Interviewer: The target is an HNH nuclease domain-containing protein from Bacillota, and the binder is a small helical protein. Here are the two starting sequences.

Target: MTGRYKRIVINGKSILEHRYIMQQYIGRELHSYEQVHHINGNRFDNRIENLMIVTQKEHDEIHKWKYSKTKHCVICGKEFEPYESKRKAGKVCSKECKIKLDIIHASKRKRPIVQMDMNGNTIQRWDSARDCMNNTGFFESNICKCCNGKICSYKGYVWKYA

Starting binder, the first incumbent: SEYAALAERFREEVERDPALRRAVRGNPERYQRLFRLFVRVFYRLGGLRERLPEAMREAMPEMRREAARIAREQ

Modelled complex:
Amino acid sequence: MTGRYKRIVINGKSILEHRYIMQQYIGRELHSYEQVHHINGNRFDNRIENLMIVTQKEHDEIHKWKYSKTKHCVICGKEFEPYESKRKAGKVCSKECKIKLDIIHASKRKRPIVQMDMNGNTIQRWDSARDCMNNTGFFESNICKCCNGKICSYKGYVWKYA
Amino acid sequence: SEYAALAERFREEVERDPALRRAVRGNPERYQRLFRLFVRVFYRLGGLRERLPEAMREAMPEMRREAARIAREQ
């Protein structure tokens, strides 16, 4: 039902449209071992730039990589096998690469904050509540509560997200 | 999308690299021979857009060797 390919009639014979388009493009008939692959996976998108000739061997290799239990680490590129419970979610090959990925994700999620006196004057800007905690010893949780409006001040300061 | 970025990256490289440009010389089948080498590497690395520069770098030596083979075939 789903997954059918568009067909056309040429000289009284039915042929897959993407296969015919590729043959016209290269100027010859395709061999029986040659297949035409839709690069974006949309079987109705028969624009020539979305079509690629693959041999049966290459098709099997692409399929193997798509459905392989092994993945490539997004940090270092090494091939690895995520264990079964993490197979789709596992993006990294090791704890070391997981730490690196977490640092990247954390840097993208940083919310700058402003430390102000009770009159609203800026005392200090910080890259994050955690950054402030690491430099001052103030508790990150209380700084965040203040920024979120749960408490009005902490340690004699007003704390806001920048 | 990954498709648009994949196709654009390859087209740019063929126009920029003299060996690839010479091998293709406007010939669709030669274009396809080189393109599928790049696409194979891209899928081997996980098919991720952020890995496109690495896929091109890894594929380039083989594509240049294939370009040389094409040049000899006449």

Designer: One caution: the complexes here are computer models, and each verdict on binding comes from scoring their interfaces, not from a laboratory measurement.

Interviewer: The first step touches the binder's third helix. What is the expected binding outcome of Glu29Gly?

Designer: Probably diminished binding, so the incumbent stays. Glu29 rests against the target's Ile26 and forms a salt bridge with the target's Arg28. Glycine has no side chain to do either job, which likely explains the loss. The model doesn't settle on a reliable placement for the variant, so its own contacts can't be read.

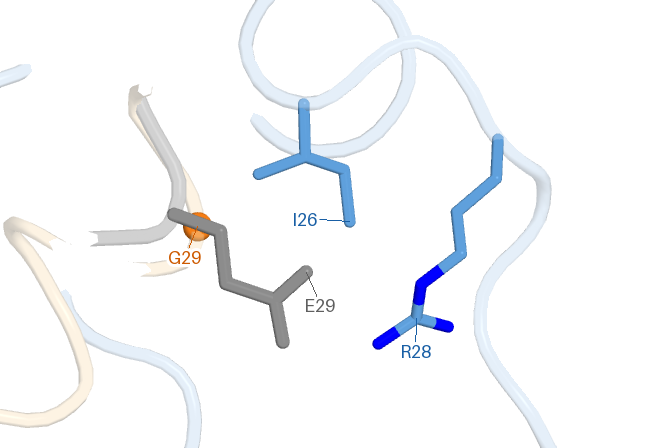
Glu29Gly in close-up, with the old side chain in gray, the new residue in orange and the target's Ile26 and Arg28 in blue. Throughout, dashed lines are the polar contacts of just the one model drawn; only those that persist from model to model count as bonds in the text.

Interviewer: Same position, opposite charge. True or false: the Glu29Lys variant would outperform the incumbent in binding the target.

Designer: False, it is predicted to underperform, and the incumbent is kept. Lysine is long enough to reach across, but it brings a positive charge to a spot facing the target's Arg28. Where glutamate attracts that arginine, lysine should repel it. That is an inference, because the variant's modelled pose is too uncertain to show what replaces the salt bridge.

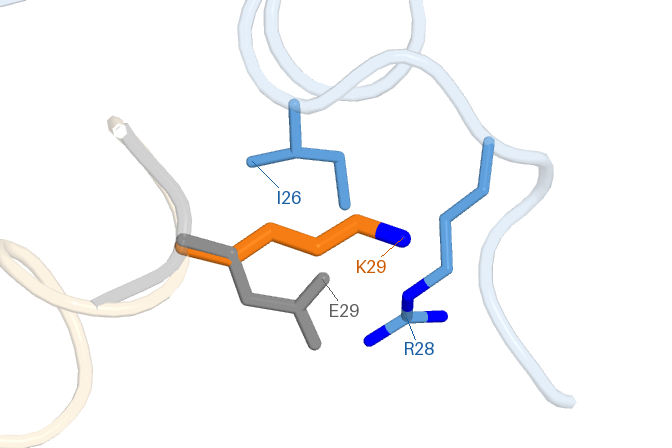
Glu29Lys laid onto the earlier design's pose, with the target's Ile26 and Arg28.

Interviewer: Further along the same helix, gain, loss or no change from Arg44Glu?

Designer: Loss, by prediction, and the change is dropped. In the incumbent, the backbone of Arg44 hydrogen-bonds to the target's His72. The side chain has no listed role, so the contacts don't say why swapping it should hurt. The change does reverse a charge, but the variant has no trustworthy pose to show what that does.

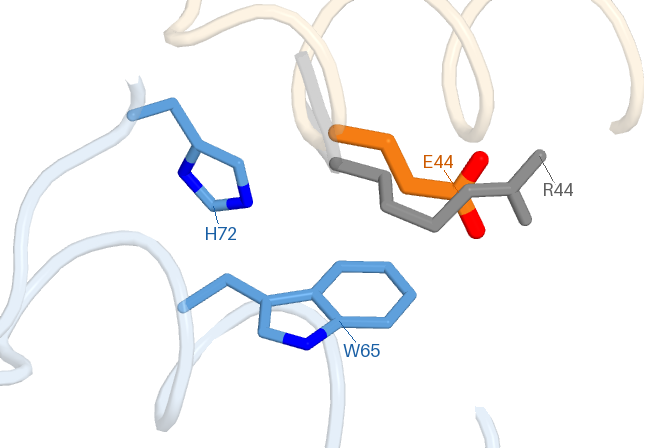
Arg44Glu in close-up, with the target's Trp65 and His72.

Interviewer: Back to position 29, now with an aromatic. How does the Glu29Tyr variant stack up against the incumbent on binding?

Designer: Behind it, the predictions say, so glutamate remains. Tyrosine offers a large ring that could in principle lie against the target's Ile26, but it carries no negative charge for Arg28. Losing that charge pairing is the likeliest reason, and it fits glycine and lysine too. Again the model gives no dependable view of the new contacts.

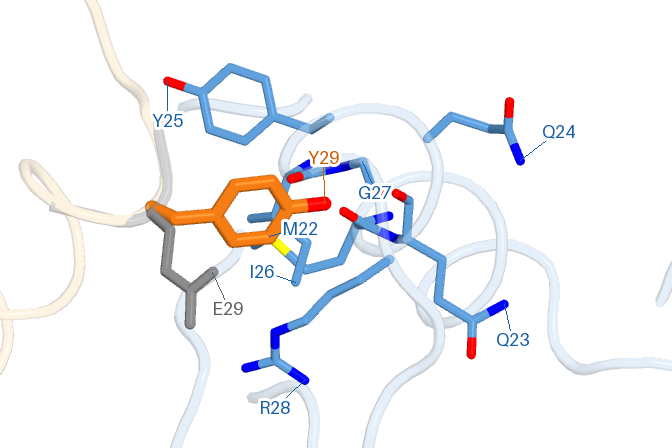
Glu29Tyr laid onto the earlier design's pose, with the target's Met22 through Arg28.

Interviewer: The next step puts an acid in the middle of helix 3. What is the expected binding outcome of Val39Asp?

Designer: Probably diminished binding, and valine stays. Val39 is a small greasy side chain set against the target's Met52, which is greasy as well. Aspartate is charged and prefers water, so it probably makes a poor neighbor for methionine. The variant's placement is too unsure to show whether the two still meet.

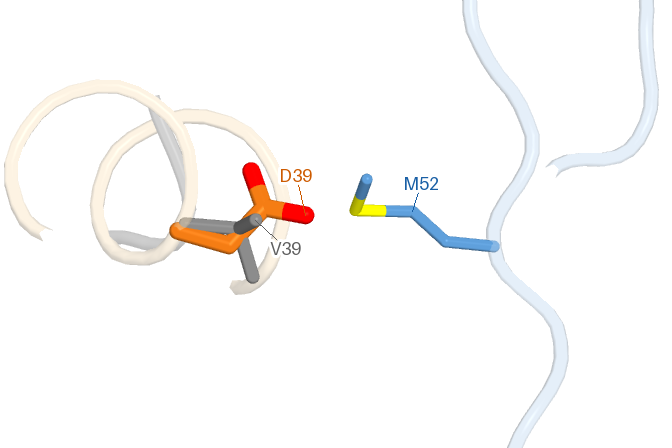
Val39Asp laid onto the earlier design's pose, with the target's Met52.

Interviewer: Now the start of that helix. True or false: the Pro28Phe variant would outperform the incumbent in binding the target.

Designer: False, it is expected to underperform, and the change isn't kept. Pro28 sits against the target's Tyr25 and Ile26. Phenylalanine is also nonpolar, so polarity isn't the issue; it is much bulkier, and may simply not fit where proline does. That remains a guess, since the modelled complex is not reliable enough to check.

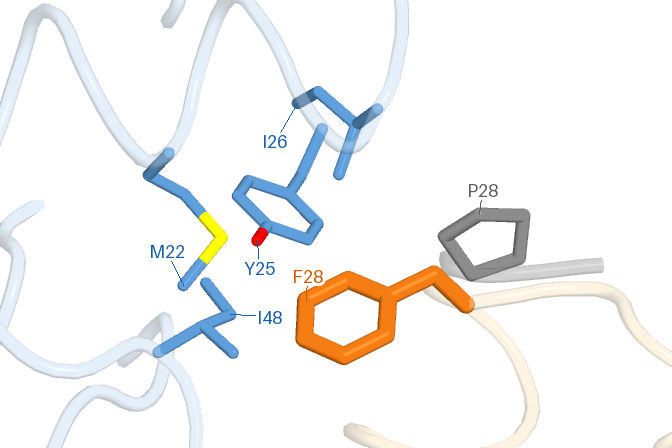
Pro28Phe in close-up, with the target's Met22, Tyr25, Ile26 and Ile48.

Interviewer: Over to the first helix. Gain, loss or no change from Ala4Glu?

Designer: Gain, by prediction, so Ala4Glu is carried forward and the variant becomes the incumbent. Ala4 has no lasting contact with the target. Glu4 forms a salt bridge with the target's Arg47, and that pairing of opposite charges is the likely reason. Other contacts shift as well: the binder's Tyr43 now touches and hydrogen-bonds to the target's His37, while the hydrogen bonds from Arg44 to His72 and from Arg51 to the backbone of Cys73 disappear.

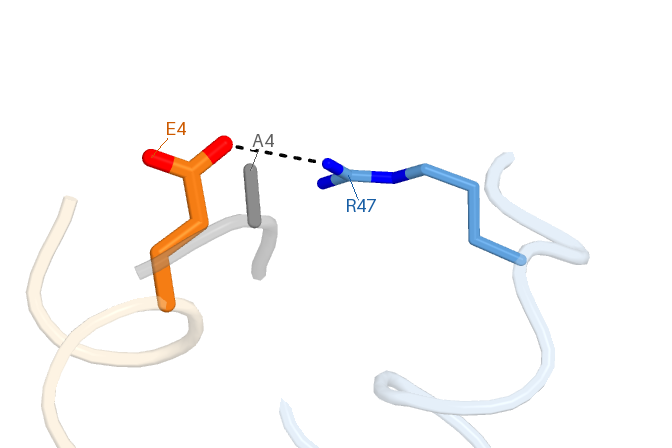
Ala4Glu in close-up, with the target's Arg47.

Interviewer: On that new incumbent, how does the Arg36Glu variant stack up on binding?

Designer: Far behind it, according to the predictions, and arginine stays. Arg36, in helix 3, lies against the target's Glu58 and forms a salt bridge with it. Glutamate there would set two negative charges facing each other, turning attraction into repulsion. That probably accounts for much of the large drop, though the variant's pose is too doubtful to confirm it.

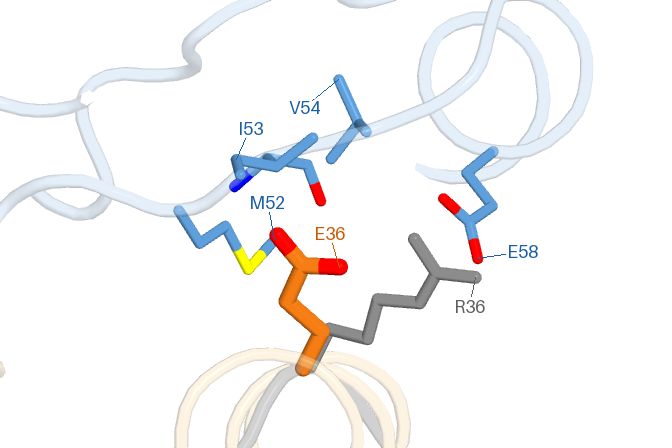
Arg36Glu laid onto the earlier design's pose, with the target's Met52, Ile53, Val54 and Glu58.

Interviewer: A subtler step: removing one hydroxyl. What is the expected binding outcome of Tyr31Phe?

Designer: Probably much diminished binding, so tyrosine is retained. The size of the drop is surprising, because Tyr31 has only a glancing contact with the target's Tyr25. Phenylalanine keeps the ring and loses only the hydroxyl. Nothing in the contacts explains so large an effect, and the model yields no firm pose for the variant, so the cause stays open.

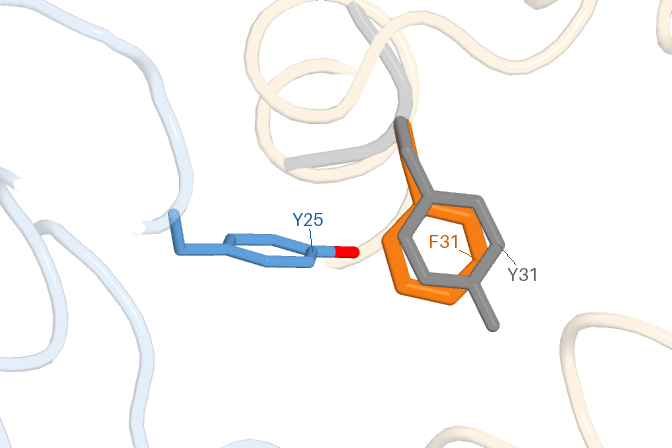
Tyr31Phe laid onto the earlier design's pose, with the target's Tyr25.

Interviewer: Tyrosine at position 29 comes up again, this time alongside Glu4. True or false: the Glu29Tyr variant would outperform the incumbent in binding the target.

Designer: False, it is predicted to underperform by a wide margin, and the incumbent stands. Glu29 still holds its salt bridge with the target's Arg28 and its contact with Ile26, although the target's Glu34, another negative charge, is close by. Tyrosine would relieve that like-charge contact but give up the pairing with arginine. The pairing seems to matter more, though the new pose is again unresolved.

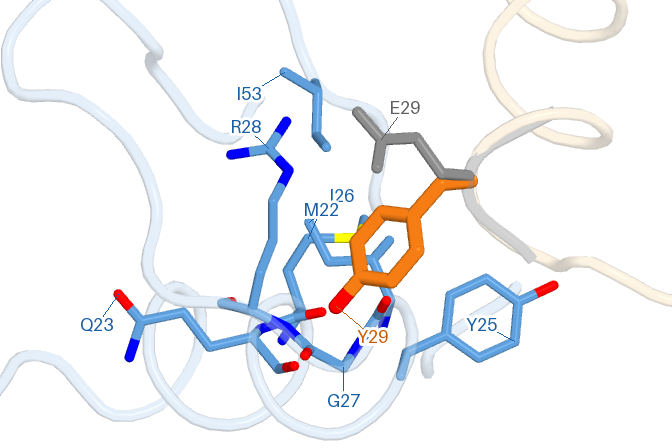
Glu29Tyr laid onto the pose of the design carrying Glu4, with the target's Met22, Gln23, Tyr25, Ile26, Gly27, Arg28 and Ile53.

Interviewer: And a purely greasy side chain there? Gain, loss or no change from Glu29Leu?

Designer: Loss, and a large one by prediction; the change is discarded. Leucine is nonpolar and might be expected to suit the target's Ile26, but it can't form a salt bridge with Arg28. Every replacement tried here lacks the negative charge, and every one is predicted to bind worse. The variant's actual contacts remain unclear.

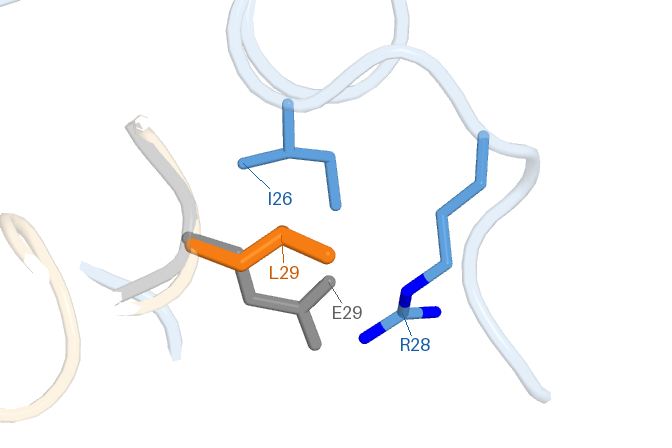
Glu29Leu laid onto the earlier design's pose, with the target's Ile26 and Arg28.

Interviewer: Next is a polar residue on helix 3. How does the Gln32Ile variant stack up against the incumbent on binding?

Designer: Far behind it, the predictions suggest, so glutamine is kept. Gln32 touches the target's Met22 and Met52, and its side chain hydrogen-bonds to the backbone of Leu51 and Ile53. Isoleucine could still offer a greasy surface to the methionines, but its side chain can't hydrogen-bond. That is the probable cost, although no reliable pose exists to inspect.

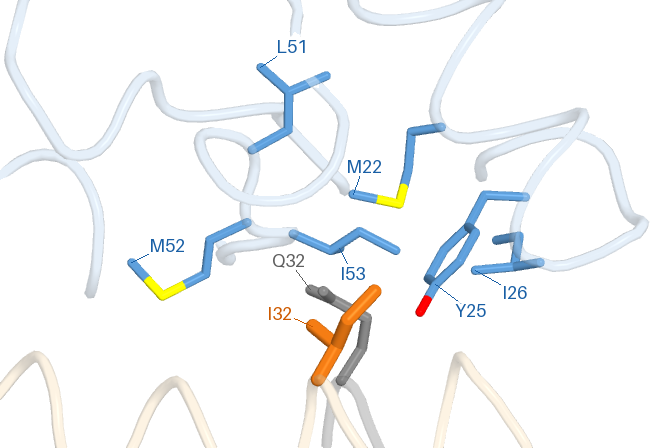
Gln32Ile in close-up, with the target's Met22, Tyr25, Ile26, Leu51, Met52 and Ile53.

Interviewer: Now the reverse kind of swap, greasy to charged. What is the expected binding outcome of Phe35Lys?

Designer: Probably improved binding, and the lysine is carried forward in a new incumbent. Phe35 lies against the target's Ile39. Lys35 gives up that contact, and its side chain instead hydrogen-bonds to the backbone of the target's Glu49 and Leu51. Those new polar contacts plausibly outweigh the lost greasy one.

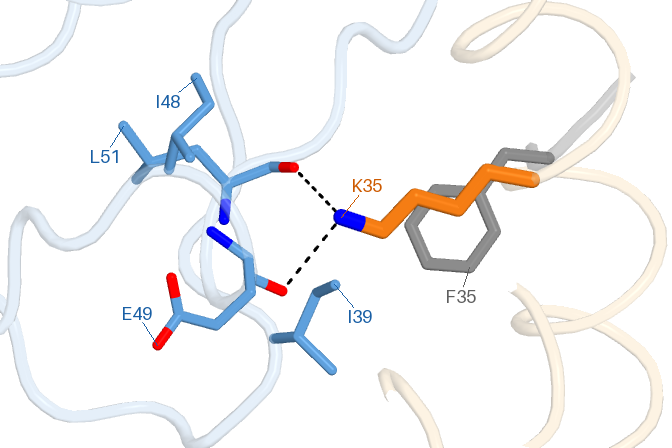
Phe35Lys in close-up, with the target's Ile39, Ile48, Glu49 and Leu51.

Interviewer: Back on helix 1, true or false: the Ala7Phe variant would outperform the incumbent in binding the target.

Designer: True, it is predicted to outperform it by a wide margin, and it becomes the incumbent. Ala7 has no steady contact with the target, whereas Phe7 covers Ile39, Glu49 and Asn50. The added nonpolar surface against Ile39 is the likely benefit. Around it, Lys35 gains a hydrogen bond to the backbone of Ile48 and Gln32 meets Tyr25. On the debit side, Gln32 loses its bond to the backbone of Ile53, and Glu4 now sits near the like-charged Glu49.

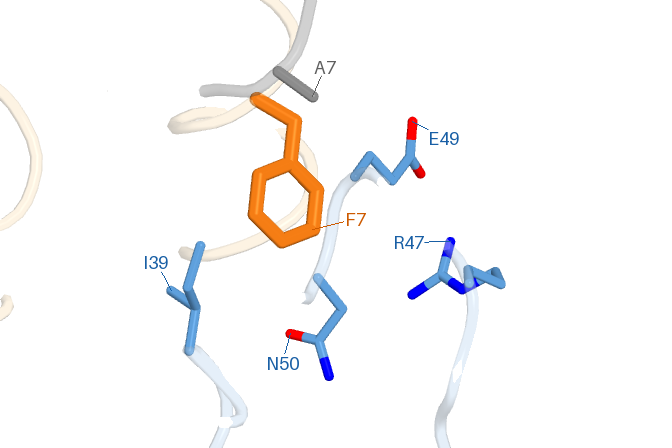
Ala7Phe in close-up, with the target's Ile39, Arg47, Glu49 and Asn50.

Interviewer: Gain, loss or no change from Arg57Ala, on the fourth helix?

Designer: No change of note is predicted, and the incumbent keeps its arginine. Neither Arg57 nor Ala57 has a steady contact with the target. Trimming a side chain that isn't at the interface would be expected to matter little.

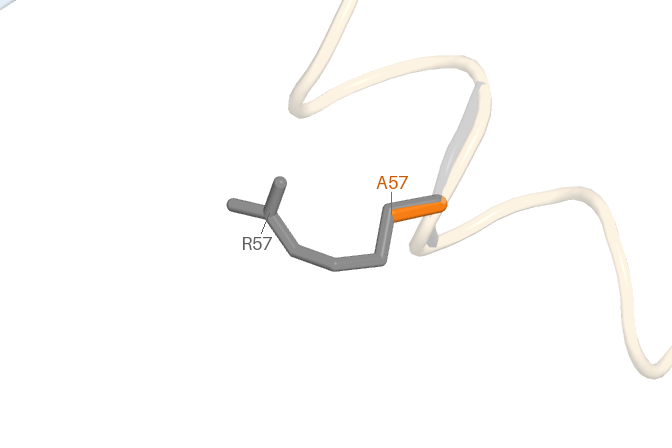
Arg57Ala, with the old binder laid onto the new pose; no target residue is close enough to be drawn.

Interviewer: Another hydroxyl removal, on helix 3. How does the Tyr43Phe variant stack up against the incumbent on binding?

Designer: Roughly level, by prediction, so the change isn't adopted. Tyr43 hydrogen-bonds to the target's His37 and to the backbone of Ile39, and also touches Ile62 and Trp65. Phe43 loses both hydrogen bonds and the contacts with His37 and Trp65, but stays against Ile39 and Ile62 and reaches Lys66. The binder's Arg40 also loses its salt bridge with the target's Glu58. Perhaps the retained ring makes up for much of this; the contacts alone would suggest a loss.

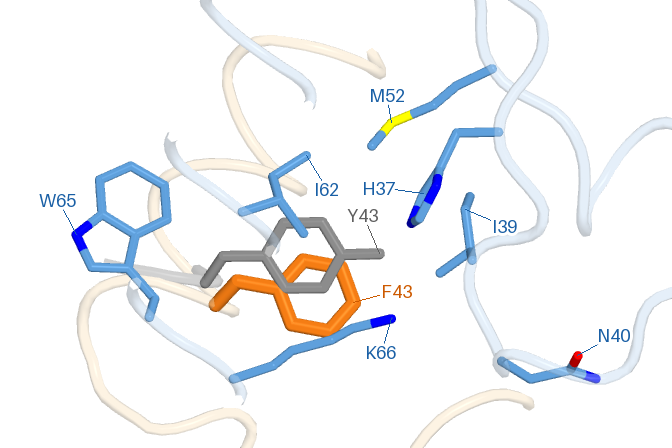
Tyr43Phe in close-up, with the target's His37, Ile39, Asn40, Met52, Ile62, Trp65 and Lys66.

Interviewer: Then a loop position. What is the expected binding outcome of Arg51Tyr?

Designer: Probably unchanged binding, and the incumbent stays. Arg51 only grazes the target's His72. Tyr51 lies against His72 and Val74, and its side chain hydrogen-bonds to the backbone of His72. Those extra contacts look attractive, yet they bring no predicted advantage, and the model doesn't show why.

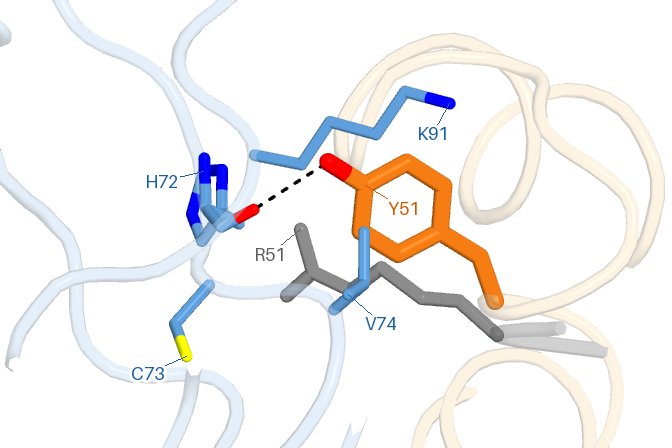
Arg51Tyr, with the old binder laid onto the new pose and the target's His72, Cys73, Val74 and Lys91.

Interviewer: Which design stands as the overall best?

Designer: The one that combines Ala4Glu + Phe35Lys + Ala7Phe. It is predicted to bind far better than the starting binder, and the model is confident of its interface.

Final binder: SEYEALFERFREEVERDPALRRAVRGNPERYQRLKRLFVRVFYRLGGLRERLPEAMREAMPEMRREAARIAREQ

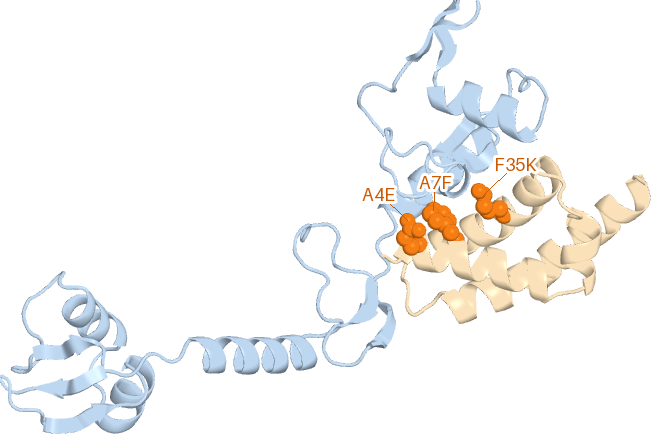
The whole final complex, with the target in pale blue, the binder in pale orange and the changed side chains at positions 4, 7 and 35 as orange spheres.

Interviewer: So what does this target want from a binder?

Designer: The predictions favor matching its charges first. Position 29 wants a negative side chain for the target's Arg28; neutral and positive replacements all fare worse. Position 36 wants a positive one for Glu58, and position 4 gains from an acid near Arg47. Arg40 and Arg11 also form salt bridges with target acids in the final model, but neither is tested by a change.

Around the target's Ile39 and the stretch from Ile48 to Ile53, the needs are mixed. Position 7 favors a large aromatic, and position 39 a small greasy side chain rather than an acid. Positions 32 and 35 favor side chains that can hydrogen-bond to the target's backbone: glutamine over isoleucine, lysine over phenylalanine.

Position 43 seems to need its ring more than its hydroxyl, though only phenylalanine is tried there. Proline at 28, tyrosine at 31 and arginine at 44 are best left alone, for reasons the contacts don't settle. Positions 51 and 57 tolerate the single change tried at each.

What to avoid is clearer: like charges facing Arg28 or Glu58, an acid against Met52, and a greasy side chain where the target's backbone offers hydrogen bonds. New contacts alone are no guarantee of a predicted gain, as Arg51Tyr shows.